Minibinder variants against a Chryseobacterium tissue inhibitor of metalloproteinase

The surface this binder covers is a patch of strands and loops, with aromatic and aliphatic side chains set among charged ones. It belongs to the target, a tissue inhibitor of metalloproteinase from Chryseobacterium.

Target sequence: MKYQYIILILLLFIGCSVQKSHISQNSKIIKAELYKIDFKDSIIIYHIRNEKMDGVFAKERYCKINIKKQKLLRENKIYKFILEQERVDNHVSIVRDVDYYMAGYLIRKAGTPTIYYWNCLNVCGEYIIKEN

Starting minibinder, 84 residues: MAKIIVTVSKEGDKNVVRLSSDRPVEEAKAGDEIVIKGENVLDIVLRAKKDYIVRKGKDKKGNPIVVIQEAGSKNQVIIRIVKQ

Nothing here is measured in a lab: structures and outcomes alike are computed. Each candidate mutates the binder and is compared with the parent, the best design so far. The starting design is the first parent, and it has no reliable predicted placement on the target.

I78V shortens an aliphatic side chain in binder strand 8, whose contacts are uncertain. On predicted binding, keep or toss?

Result: Either, since it ranks about the same, and the parent stays. Neither design is placed reliably, so contacts offer no explanation.

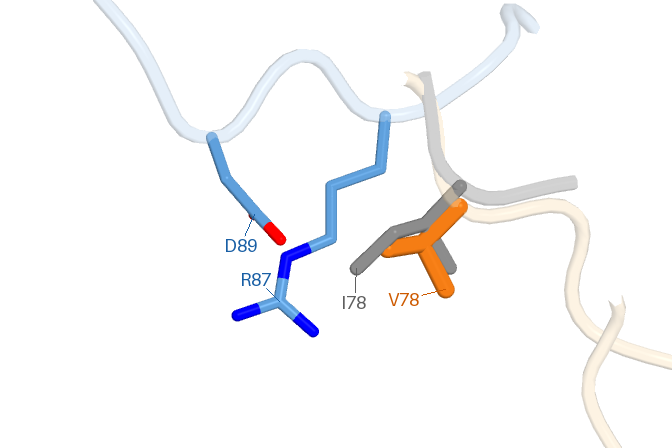
I78V with target R87 and D89, the old binder laid onto the new pose; close-ups show the old side chain gray, the new one orange and target residues blue. Dashes in these pictures mark polar contacts in a single prediction; the discussion ignores those that don't recur across predictions.

D43L/V77N makes an acidic loop residue hydrophobic and a strand 8 valine polar. Neither has known contacts. Is the pair likely to hurt the interaction?

Result: Yes, predicted binding worsens, and both mutations are dropped. The placement remains uncertain, and their effects cannot be separated.

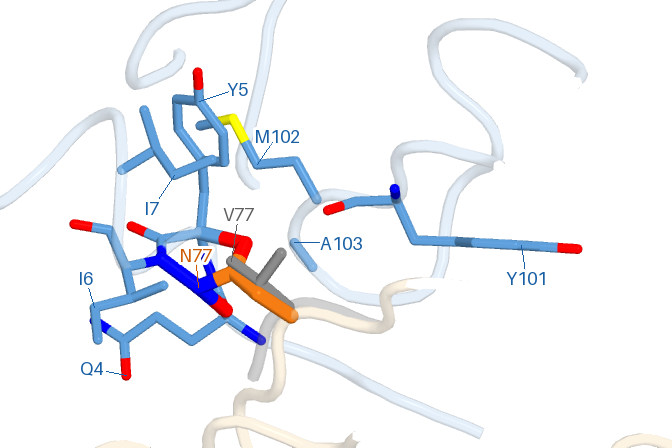
V77N with target residues including Y5, I6, Y101 and M102, the old binder laid onto the new pose.

R47N replaces a long, positive side chain in strand 5, its partners undetermined, with a short amide. Is predicted binding up, down or flat?

Result: Down. Lost reach or charge could matter, but there is no dependable pose to check this against.

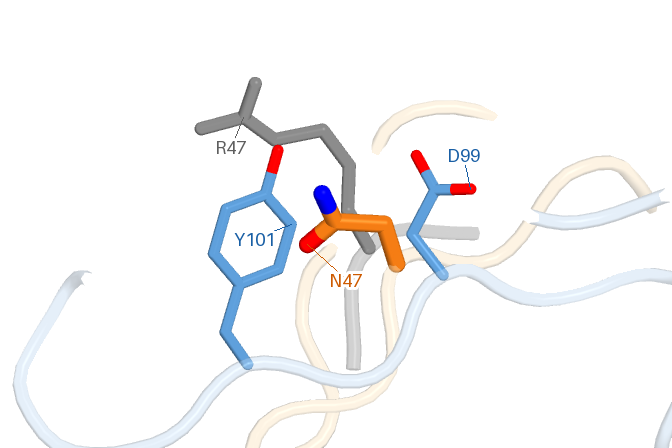
R47N with target D99 and Y101.

R47M gives the same position a flexible, uncharged side chain. Is predicted binding preserved, improved or reduced?

Result: Reduced. Contacts are still unresolved, but a long, flexible chain alone seems unable to stand in for arginine.

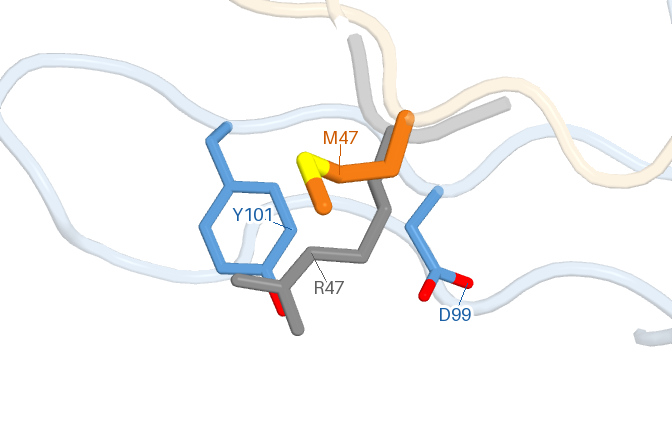
R47M with target D99 and Y101.

R47W puts a broad aromatic ring in place of that arginine. Does predicted binding drop?

Result: Yes, it drops, again without a reliable placement. Amide, thioether and aromatic replacements all rank lower, suggesting that arginine's charge or hydrogen-bonding tip is useful.

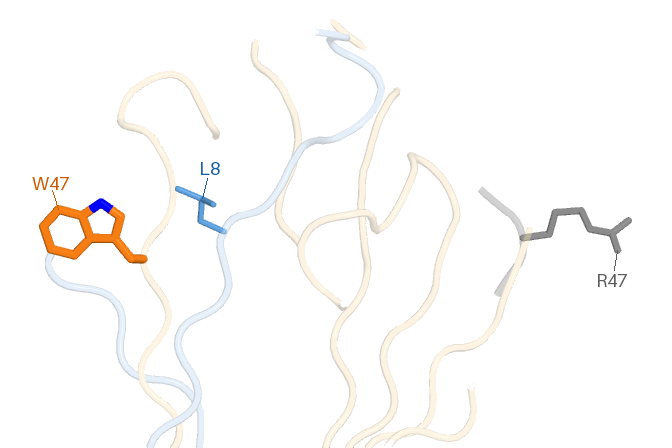
R47W with target L8, the old binder laid onto the new pose.

I44Y exchanges a branched strand 5 side chain, its contacts unknown, for a larger phenol. What is the expected consequence for binding?

Result: Reduced predicted binding, so the starting design remains the parent. Tyrosine may be too bulky, though the uncertain pose cannot confirm this.

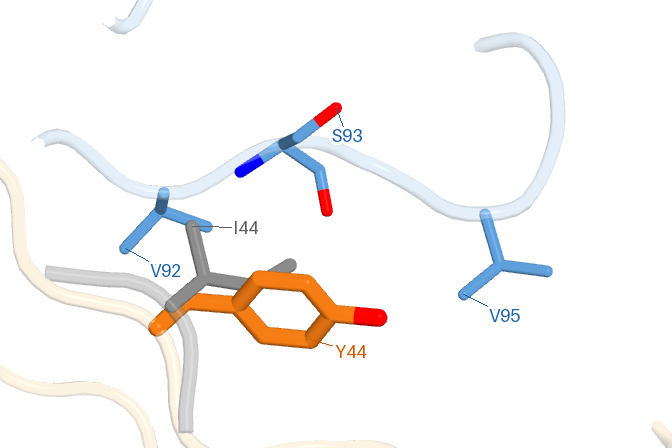
I44Y with target V92, S93 and V95, the old binder laid onto the new pose.

R80V swaps a strand 8 arginine, also without established contacts, for a small hydrophobic residue. On predicted binding, keep or toss?

Result: Keep; predicted binding improves, and this candidate becomes the parent. The binder now has a well-defined pose, with its V80 against target N26 and W118. Valine favors strands and plausibly suits the tryptophan surface better than a long, charged chain.

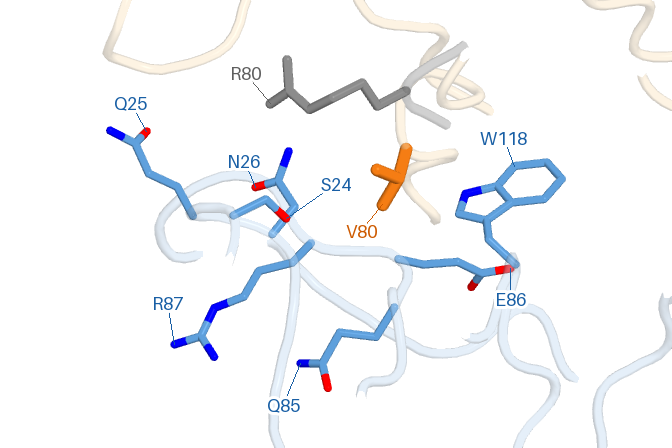
R80V with target residues including N26, E86, R87 and W118.

V41K puts a positive charge in place of a loop valine that has no consistent contact with the target. Is it likely to hurt the interaction?

Result: Yes, predicted binding weakens and the placement becomes uncertain. No lost contact of the valine explains this; it may help shape the binder's own loop.

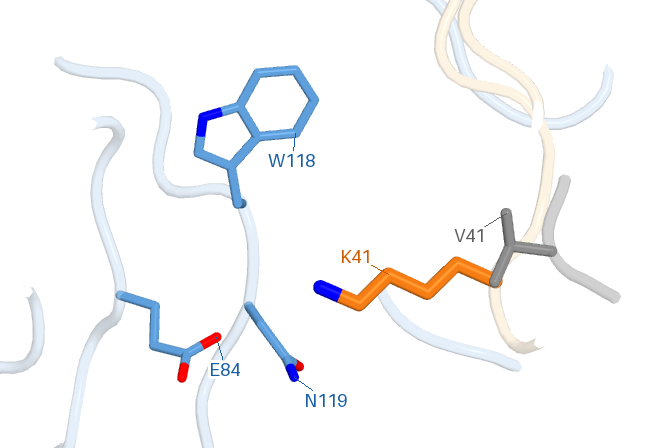
V41K with target E84, W118 and N119.

N75E makes a loop asparagine acidic at a position with no regular target partner. Is predicted binding up, down or flat?

Result: Down, and the pose is no longer dependable. The contacts give no clear reason, and the parent is unchanged.

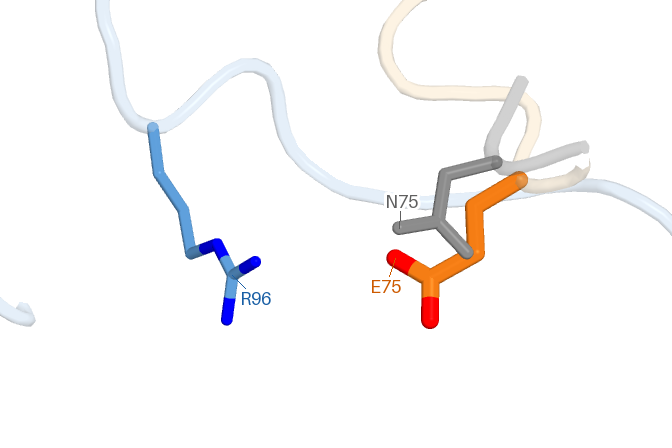
N75E with target R96, the variant laid onto the parent's pose.

Y52F removes the hydroxyl from a strand 6 ring that rests against target V98. Is predicted binding preserved, improved or reduced?

Result: Improved, and Y52F joins R80V in the parent. Binder F52 touches target D97 as well as V98, while binder K83 loses contact with target E84. The less polar ring may settle more easily against this stretch.

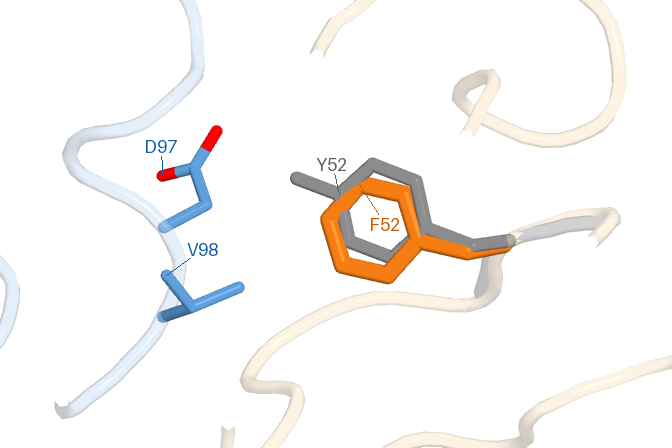
Y52F with target D97 and V98, the old binder laid onto the new pose.

R47W is now made in a parent whose R47 lies against target Y101 and forms a backbone hydrogen bond with the backbone of target D99. Does predicted binding drop?

Result: Yes, sharply, and the binder loses its defined placement. Tryptophan has the same backbone groups, so the likely cause is its rigid bulk or the loss of arginine's polar tip, in keeping with the other replacements here.

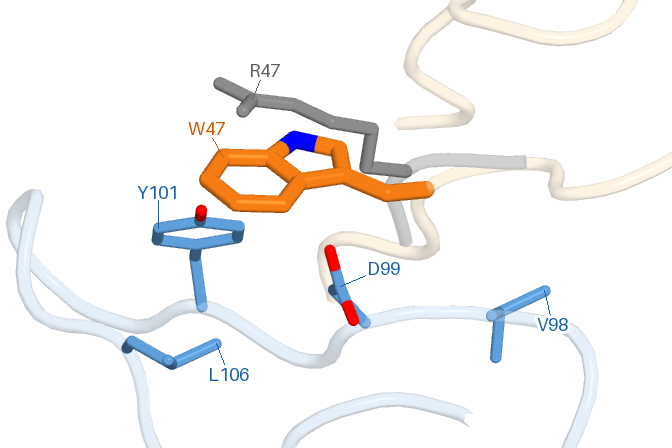
R47W with target V98, D99, Y101 and L106, the variant laid onto the parent's pose.

L46D substitutes a short acid for a strand 5 leucine that sits against target V98 and Y100. What is the expected consequence for binding?

Result: Greatly reduced predicted binding, with no trustworthy pose. Burying a carboxylate against these largely nonpolar side chains would probably cost it its water without supplying a countercharge.

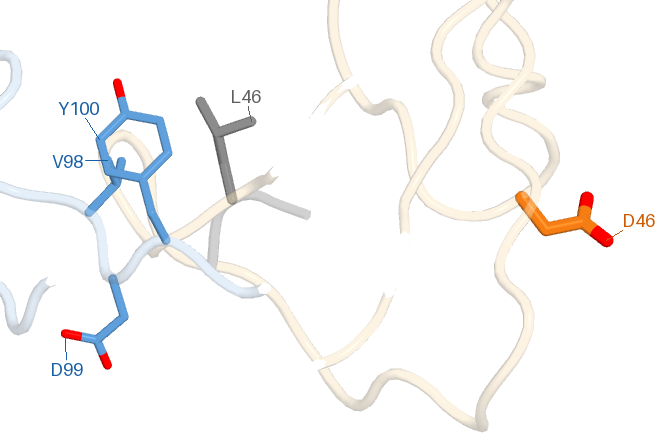
L46D with target V98, D99 and Y100, the variant laid onto the parent's pose.

G38R adds a long, positive side chain in strand 4, where glycine makes no consistent target contact. On predicted binding, keep or toss?

Result: Keep; predicted binding improves greatly, and G38R enters the parent. Binder R38 hydrogen-bonds to the backbone of target W118. Arginine's reach apparently supplies an anchor that glycine cannot.

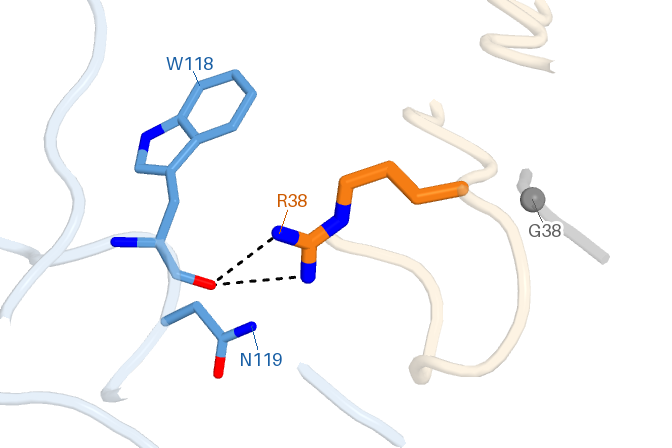
G38R with target W118 and N119.

D43G/L46K removes a loop side chain that only grazes target Y101 and M102, and puts lysine in place of the leucine against target V98 and Y100. Is the pair likely to hurt the interaction?

Result: Yes, predicted binding falls steeply and the placement becomes unreliable. Together with L46D, this suggests that binder position 46 tolerates charge poorly, although a loop loosened by glycine could also contribute.

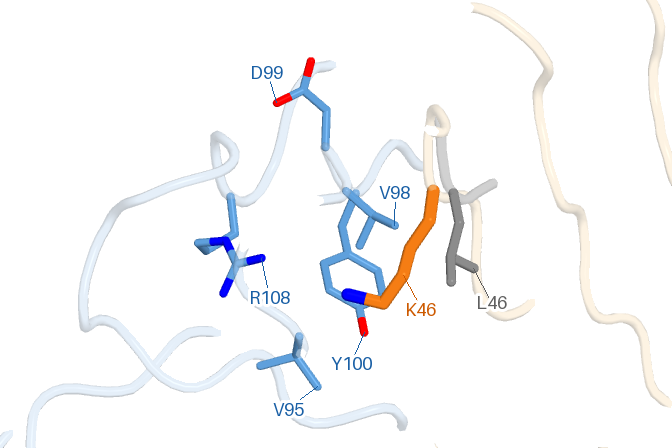
L46K with target residues including V98, Y100 and R108, the variant laid onto the parent's pose.

N75E/I81N changes two loop residues. In this parent, binder N75 touches target I94, while binder I81 has no regular target partner. Is predicted binding up, down or flat?

Result: Up, and both mutations pass into the parent. Binder E75 has no consistent target contact, while the backbone of binder N81 hydrogen-bonds to target E86. Elsewhere, binder I78 meets target W118 and binder E70 meets target D97, which loses its salt bridge to binder K50. N75E alone ranks lower in an earlier parent, which hints that I81N helps, but no candidate isolates it.

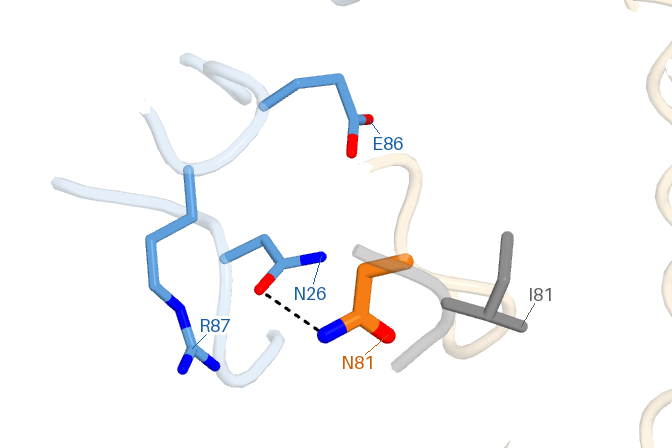
I81N with target N26, E86 and R87.

L42K places a positive charge where a loop leucine lies against target E60 and M102. Is predicted binding preserved, improved or reduced?

Result: Greatly reduced, so the parent stays. Binder K42 keeps both neighbors and forms a salt bridge with target E60, but the pose shifts. Binder V45 loses its packing against target Y101, as does binder E70 against target D97. The new charge pair seemingly cannot make up for the disturbed fit.

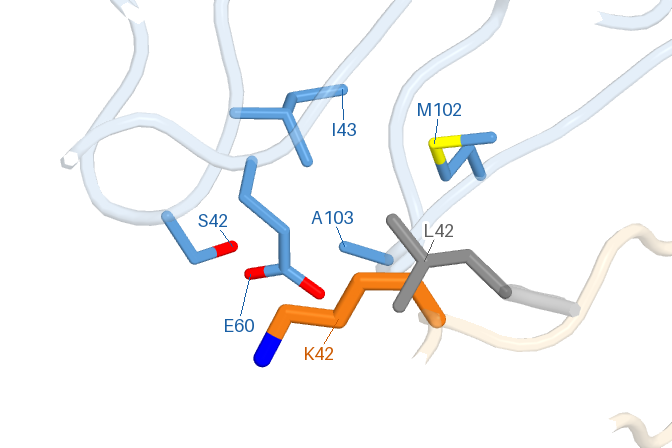
L42K with target residues including I43, E60 and M102.

The best design is G38R/Y52F/N75E/R80V/I81N. It ranks far above the start in predicted binding, and its interface is modelled with confidence.

Final sequence: MAKIIVTVSKEGDKNVVRLSSDRPVEEAKAGDEIVIKRENVLDIVLRAKKDFIVRKGKDKKGNPIVVIQEAGSKEQVIIVNVKQ

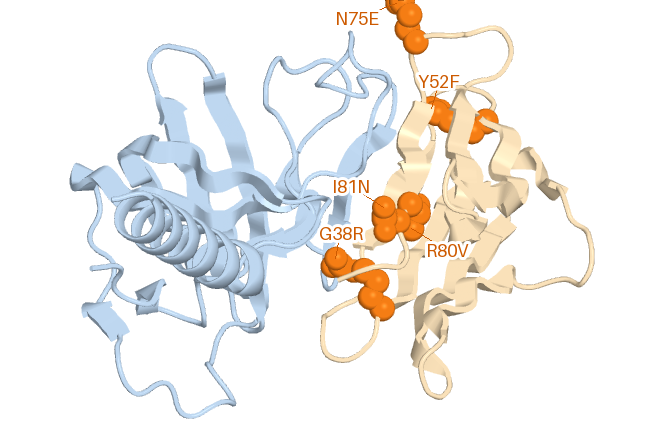
The whole final complex, with the target pale blue, the binder pale orange and the side chains that differ from the start as orange spheres.

The predictions favor a binder that pairs backbone to backbone with this target. Binder V45, R47 and K49 hydrogen-bond this way to target Y101, D99 and D97 respectively, and binder I79 to target R87. Alongside, they favor nonpolar side chains: leucine at binder 42 against target M102, isoleucine at 44 among target Y100, Y116 and W118, leucine at 46 against target V98 and Y100, and phenylalanine at 52 beside target V98. Binder I36, I78 and V80 also gather around target W118.

Positive charge is favored in particular places: arginine at binder 38 reaches the backbone of target W118, and arginine at 47 both lies against and hydrogen-bonds to target Y101. Binder K49, never varied, forms a salt bridge with target D99, and binder E75 and N81 are supported only as a pair. The predictions argue against replacing binder R47, putting tyrosine at 44, restoring arginine at 80, or introducing the tested charges at 41, 42 and 46, even where an opposite charge on the target lies within reach.